# Interface edits in a nanobody against a winged helix-turn-helix domain

A helix-borne tyrosine, touched by two different nanobody loops, marks the site on the target, a winged helix-turn-helix DNA-binding domain. All structures and outcomes below are computed predictions, unverified by measurement.

Target sequence: MNRSLIKKLWKLGDKQFIDYALSCARLTLRERETVQYLLFDGLTQEQAAEKMDISTRGLQGLWSCSVEKILLVPGTIPYINSL

Starting nanobody: QVQLVESGGSLVQPGGSLRLSCAASGRTSSISAMGWFRQAPGKEREFVAAIFLSGPFANYADSAKGRFTLSRDNTKNTVYLQMNSLKPDDTAVYYCAAGKSPRGMDSIERYDYWGQGTQVTVSS

Predicted starting complex, target first:
Amino acid sequence: MNRSLIKKLWKLGDKQFIDYALSCARLTLRERETVQYLLFDGLTQEQAAEKMDISTRGLQGLWSCSVEKILLVPGTIPYINSL
Amino acid sequence: QVQLVESGGSLVQPGGSLRLSCAASGRTSSISAMGWFRQAPGKEREFVAAIFLSGPFANYADSAKGRFTLSRDNTKNTVYLQMNSLKPDDTAVYYCAAGKSPRGMDSIERYDYWGQGTQVTVSS
Repeated sequence: MNRSLIKKLWKLGDKQFIDYALSCARLTLRERETVQYLLFDGLTQEQAAEKMDISTRGLQGLWSCSVEKILLVPGTIPYINSL
Repeated sequence: QVQLVESGGSLVQPGGSLRLSCAASGRTSSISAMGWFRQAPGKEREFVAAIFLSGPFANYADSAKGRFTLSRDNTKNTVYLQMNSLKPDDTAVYYCAAGKSPRGMDSIERYDYWGQGTQVTVSS
């Protein structure tokens, strides 16, 4: 599942690659907030949805789009597979 | 084993440009990153730039950003360092390095293979 690949990247990837991937992914402001809350701040989906004043379903959509955009950055999948 | 051979080091005037090459041979399928370090007289070897060989991801030291560009030719297992706007502070022996992991490309201890070095001198 794409979520497990992103968690692997976050746990094992260095900051320089993670910054590169985020700079290339062209996330919207709301997608960037979703990544911040779920991956950097460690919030649950319910907690992040509450902070963003949206439904949990809406947050799950933002998360899914964010993951897809990050994984499509050239070199991301090969980098994860090299870890 | 992997062998690395640098070339292109020369004497140049300040503001000049120079292109370094590093050709990898041997078991090159085992390496994931290649890059450049440099060592000035009396100083420790320091990171300059490195590139992940399976994608466009490259890291540059702050001293190299905006002036140096790293590129590669995967069919020959060769990386290039284009150095522009050279300064006397860039004077050093430049070493090519290759590592099995892309993680920590700016960390000298992550590199398993090293070239012999090529001298770059920037002097008026």

Numbering is sequential along each chain, and residues belong to the binder unless marked as the target's. In CDR2, Phe52 rests against target Gly75, Pro78 and Tyr79, Pro56 meets target Pro74, Phe57 lies against target Gln16, Phe17 and Tyr20, and Asn59 hydrogen-bonds to target Gln16. In CDR3, Pro102 contacts target Tyr79 and Ser82, Arg103 reaches target Leu12 and Leu83, and the Gly104 backbone hydrogen-bonds to target Asp14.

Each variant is made from, and compared with, the best design so far, called the parent.

## 1. Position 57

Phe57Val is expected to reduce affinity. The phenyl ring spans target Gln16, Phe17 and Tyr20, whereas the valine variant cannot be placed reliably. A short, branched side chain probably cannot cover this largely aromatic patch.

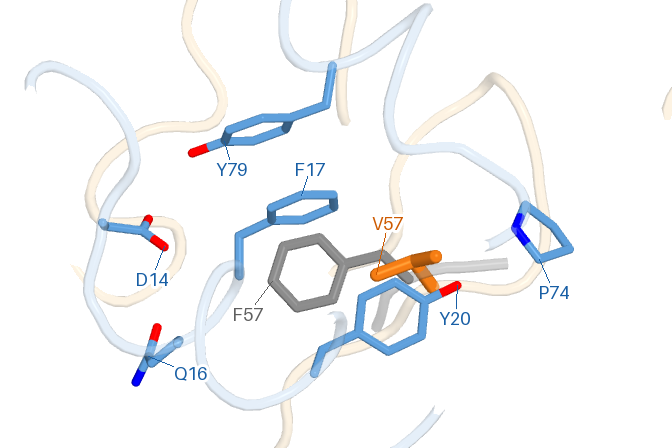
Phe57Val on the parent's pose near target Gln16, Phe17 and Tyr20, with the old side chain gray, the new one orange and target residues blue. In every panel, a dashed line is a polar contact in that particular model; the discussion ignores those that don't recur across predictions.

## 2. Positions 52, 57, 103 and 106

Phe52Leu + Phe57Trp + Arg103Gln + Asp106Gly underperforms in silico. Both interface phenylalanines change, along with the arginine that hydrogen-bonds to the backbone of target Leu12. The binding mode becomes uncertain, and no single edit can be blamed.

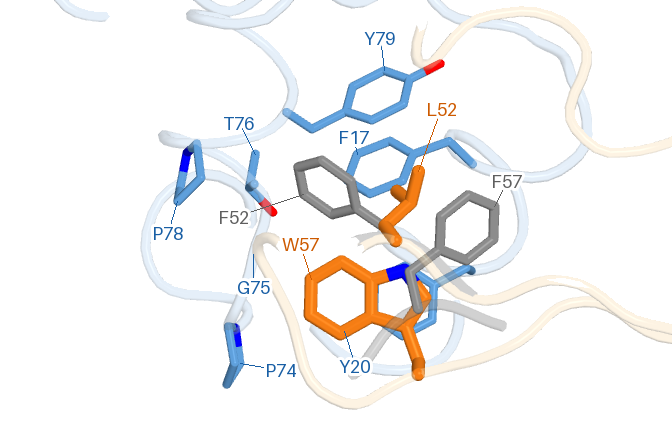
Phe57Trp and Phe52Leu on the parent's pose, near target Phe17, Tyr20 and Tyr79.

## 3. Positions 54, 102, 103 and 106

Ser54Thr + Pro102Leu + Arg103Tyr + Asp106Tyr comes out behind in the prediction. No dependable pose emerges. Replacing the compact proline against target Tyr79 and the flexible arginine beside it may spoil the fit of CDR3, though the other edits could also contribute.

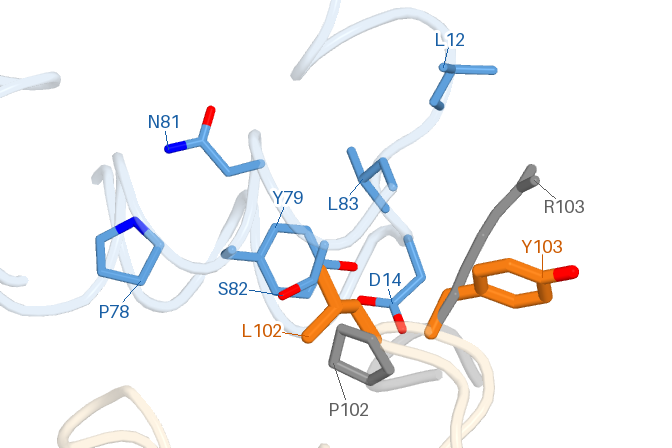
Arg103Tyr and Pro102Leu on the parent's pose, near target Leu12, Tyr79 and Ser82.

## 4. Position 106

Asp106Tyr alone is predicted to destabilize the complex. The aspartate only grazes target Gln16, yet its replacement leaves the nanobody's placement uncertain. So slight a contact does not explain the loss.

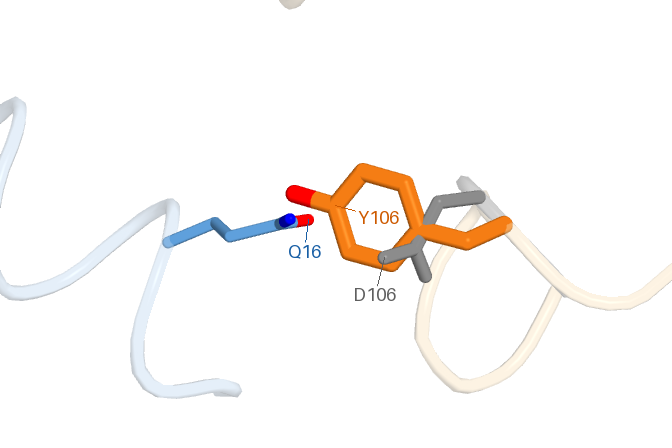
Asp106Tyr on the parent's pose, beside target Gln16.

## 5. Position 108

Ile108Pro is expected to enhance affinity greatly, and the variant becomes the parent. Neither residue makes steady contact with the target, and the hydrogen bond from Asn59 to target Gln16 disappears, so contacts do not explain the gain. Proline restricts the backbone and may hold CDR3 in a shape suited to binding.

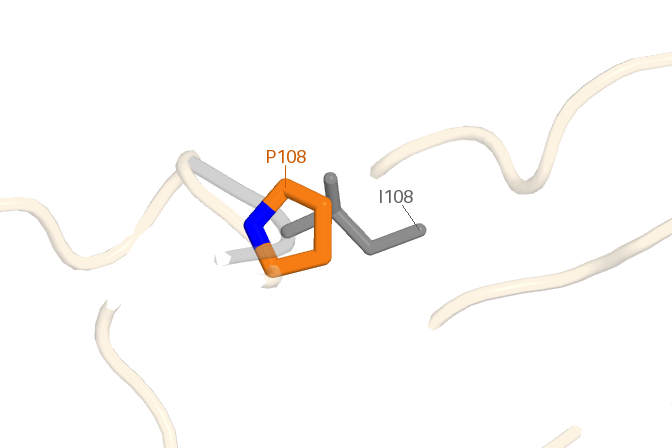
Ile108Pro, with no target residue close enough to draw.

## 6. Position 58

Ala58Ile falls far behind in the prediction. This CDR2 position follows Phe57, but neither side chain engages the target consistently. Any effect is presumably indirect.

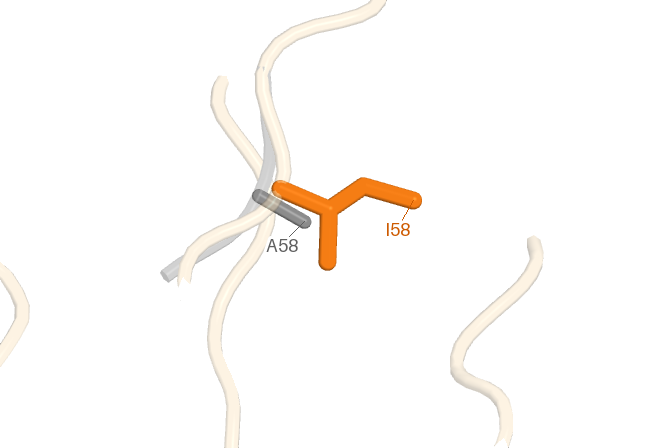
Ala58Ile, with no target residue in range.

## 7. Position 103

Arg103Trp is predicted to destabilize the complex severely. Arginine hydrogen-bonds to the backbone of target Leu12 and lies against target Leu12 and Leu83, while tryptophan yields no trustworthy pose. A rigid indole probably cannot reproduce that combination of slender stem and polar tip.

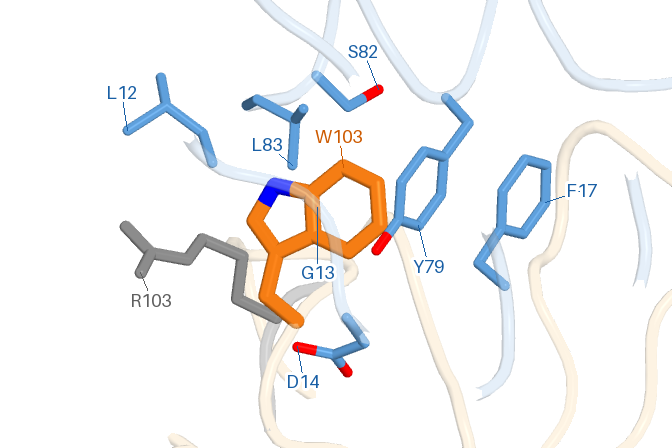
Arg103Trp on the parent's pose, near target Leu12, Asp14 and Leu83.

## 8. Position 104

Gly104Lys underperforms the parent in silico. The backbone hydrogen bond to target Asp14 survives, but neighboring Arg103 loses its packing against target Leu12. Lysine gains no salt bridge to the aspartate and may, in this parent, shift the loop.

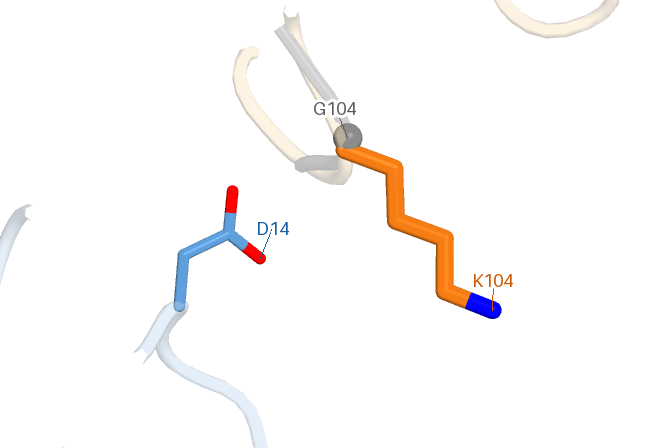
Gly104Lys beside target Asp14.

## 9. Positions 52, 54, 57 and 102

Phe52Val + Ser54Tyr + Phe57Trp + Pro102Glu is expected to reduce affinity sharply. The variant has no well-defined pose. Both partners of target Tyr79 change, one shrinking and the other gaining a charge, which plausibly weakens nonpolar packing. The bulkier residues at 54 and 57 may add to the cost.

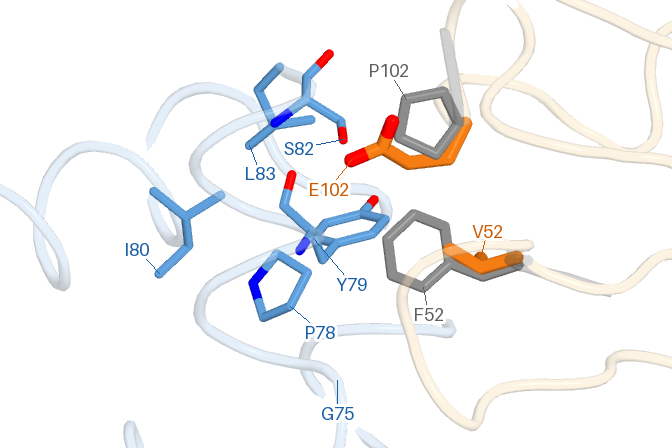
Pro102Glu and Phe52Val on the parent's pose, near target Pro78, Tyr79 and Ser82.

## 10. Positions 32, 33, 54 and 100

Ser32Lys + Ala33Ser + Ser54Gly + Lys100Arg is predicted to stabilize the complex, and all four edits carry forward. In CDR1, the longer Lys32 rests against target Ser82, which serine scarcely reaches. Position 54 still only brushes target Gly75 and Pro78, and positions 33 and 100 make no lasting contact. The added packing may help, but its contribution is not isolated.

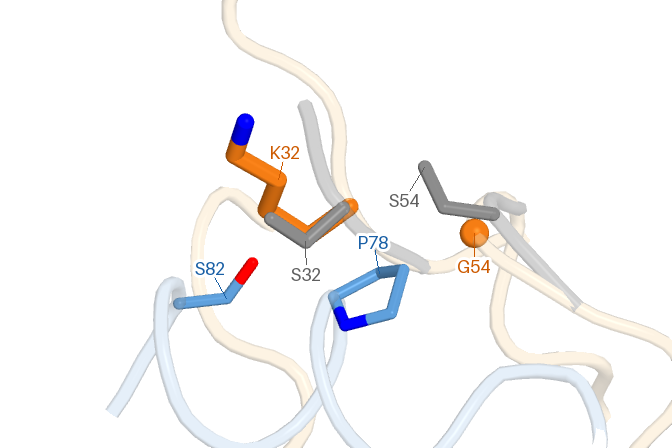
Ser54Gly and Ser32Lys with target Pro78 and Ser82.

## 11. Positions 52, 57, 102 and 103

Phe52Pro + Phe57Tyr + Pro102Ala + Arg103Ser underperforms by a wide margin in silico. Smaller residues replace those contacting target Pro78, Tyr79 and Leu83, and the docking becomes unreliable. Lost contact surface in both loops is a likely cause.

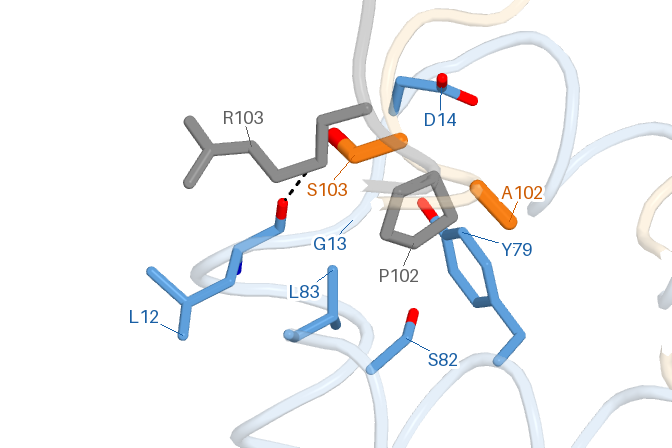
Arg103Ser and Pro102Ala near target Leu12, Tyr79 and Leu83.

## 12. Position 52

Phe52Tyr is expected to reduce affinity substantially. Tyrosine stays against target Tyr79 and adds hydrogen bonds to target Ser82 and the backbone of target Pro78 and Tyr79, but loses the packing on that proline. The new bonds may not repay the cost of stripping water from a hydroxyl and repositioning the ring.

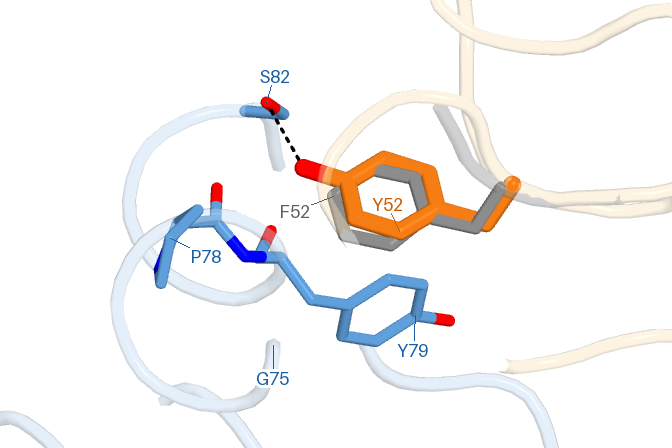
Phe52Tyr with target Gly75, Pro78, Tyr79 and Ser82.

## 13. Position 57

Phe57Met comes out behind in the prediction. Methionine still touches target Gln16, Phe17 and Tyr20, so the difference probably lies in the quality of the packing. A flat, rigid ring may suit these aromatic neighbors better than a flexible chain.

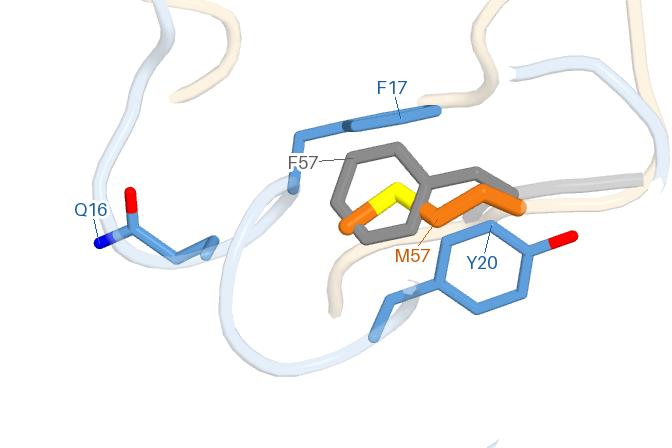
Phe57Met with target Gln16, Phe17 and Tyr20.

## 14. Positions 54, 56, 104 and 108

Gly54Leu + Pro56Gly + Gly104Tyr + Pro108Ile is predicted to destabilize the complex greatly. It removes the ring that meets target Pro74, adds bulk near target Asp14 and reverses the favorable edit of variant 5. No reliable pose remains, perhaps partly because losing both prolines loosens the loops.

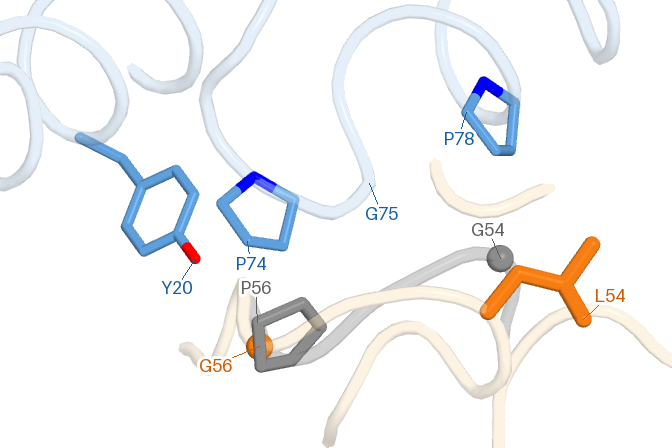
Pro56Gly and Gly54Leu near target Pro74, Gly75 and Pro78.

## 15. Positions 52, 54, 57 and 104

Phe52Lys + Gly54Leu + Phe57Trp + Gly104Ala lands far behind the parent in the prediction. Its placement is unresolved. A charge where Phe52 meets target Pro78 and Tyr79 is plausibly costly. Phe57Trp again appears in a losing combination but is not tested alone.

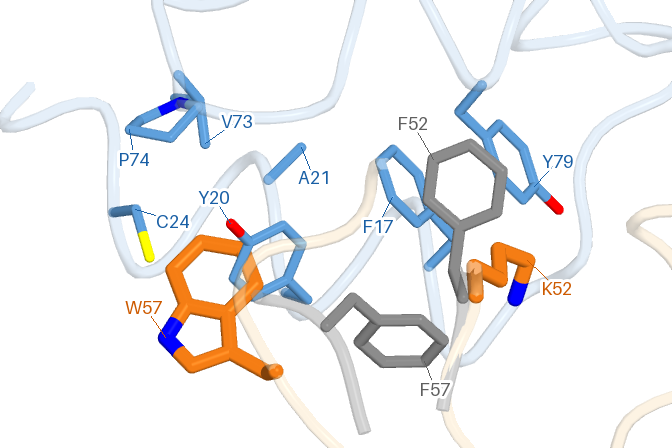
Phe57Trp and Phe52Lys on the parent's pose, near target Phe17, Tyr20 and Tyr79.

## 16. Position 57

Phe57Ile is expected to reduce affinity steeply. As with valine, the ring's contacts with target Gln16, Phe17 and Tyr20 give way to an uncertain pose. Hydrophobicity alone appears insufficient, and reach and shape probably matter too.

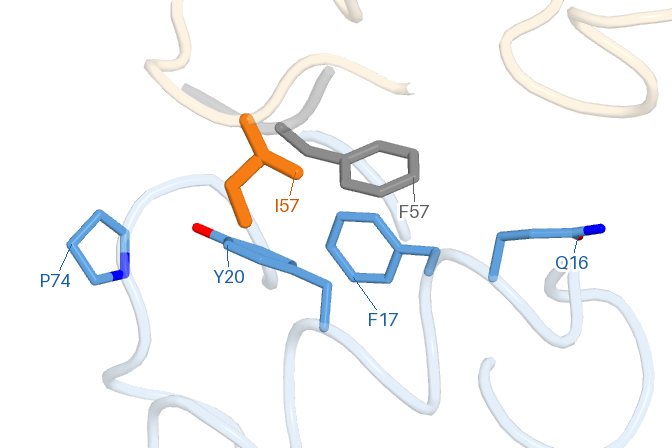
Phe57Ile on the parent's pose, near target Gln16, Phe17 and Tyr20.

## 17. Positions 54, 56, 57 and 102

Gly54Asn + Pro56Ser + Phe57Tyr + Pro102Leu underperforms heavily in silico. CDR2 becomes more polar where it faces target Pro74 and Phe17, and CDR3 loses the proline against target Tyr79. Either change could disrupt packing, but the pose is too doubtful to tell.

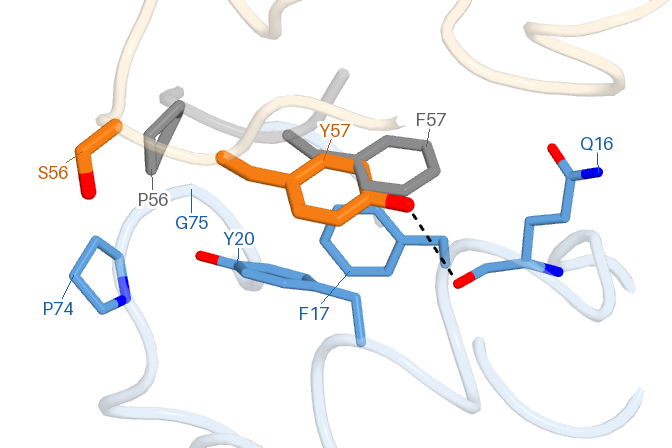
Phe57Tyr and Pro56Ser near target Phe17, Tyr20 and Pro74.

## 18. Position 104

Gly104Lys, now on the parent from variant 10, comes out about level in the prediction and is not retained. The backbone hydrogen bond to target Asp14 again persists. Unlike in variant 8, Arg103 has no packing on target Leu12 to lose in this parent, which may explain the tolerance.

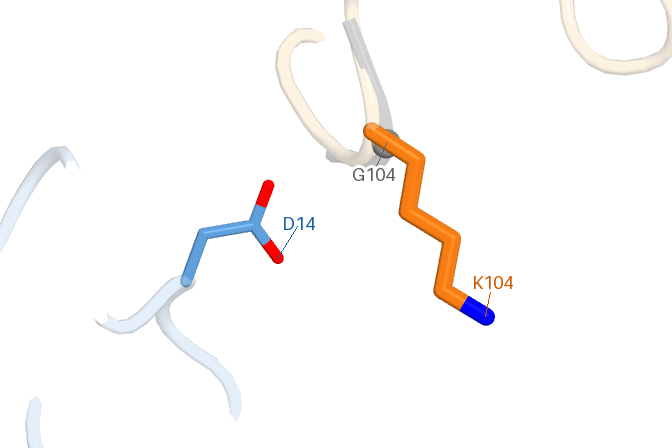
Gly104Lys next to target Asp14.

## 19. Position 58

Ala58Ile, on that same parent, is expected to enhance affinity and is kept. Position 58 still has no steady target contact, but the Met105 backbone gains a hydrogen bond to target Asp14, suggesting an indirect adjustment of the loops. The reversal from variant 6 implies a dependence on one or more edits from variant 10.

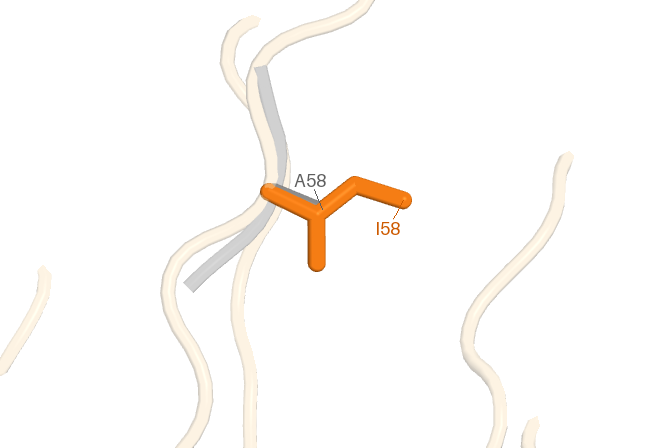
Ala58Ile, with no target residue near enough to show.

## The final design and what the target favors

Variant 19 is the best design overall and far outperforms the start in silico. It carries Ser32Lys + Ala33Ser + Ser54Gly + Ala58Ile + Lys100Arg + Ile108Pro, and its interface is predicted with confidence.

Final nanobody: QVQLVESGGSLVQPGGSLRLSCAASGRTSSIKSMGWFRQAPGKEREFVAAIFLGGPFINYADSAKGRFTLSRDNTKNTVYLQMNSLKPDDTAVYYCAAGRSPRGMDSPERYDYWGQGTQVTVSS

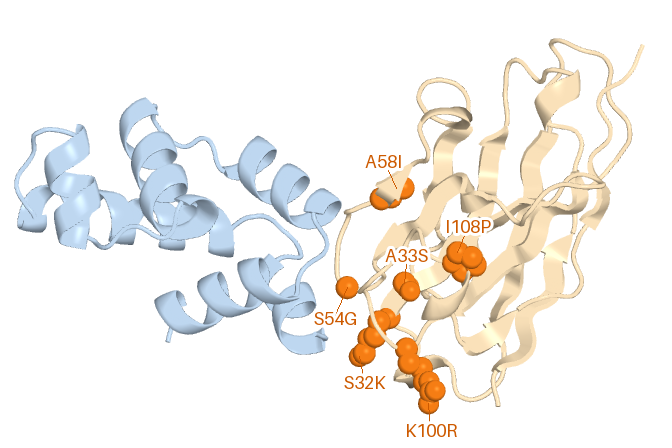
The final complex, with the target pale blue, the binder pale orange and side chains that differ from the start as orange spheres.

The predictions favor keeping the central contacts and refining their surroundings. Phenylalanine is preferred at 52, against target Pro78 and Tyr79, and at 57, against target Gln16, Phe17 and Tyr20. Compact prolines at 56 and 102 complete the packing, although neither is edited alone. Arg103 supplies a long side chain with a hydrogen-bonding tip for target Leu12, while the backbone at 104 and 105 engages target Asp14.

Around this core, the predictions favor proline at 108, the group of edits that includes Lys32, and isoleucine at 58 only with that group present. They disfavor a hydroxyl on the ring at 52, aliphatic replacements at 57, tryptophan at 103, tyrosine at 106, and changing several central contacts at once.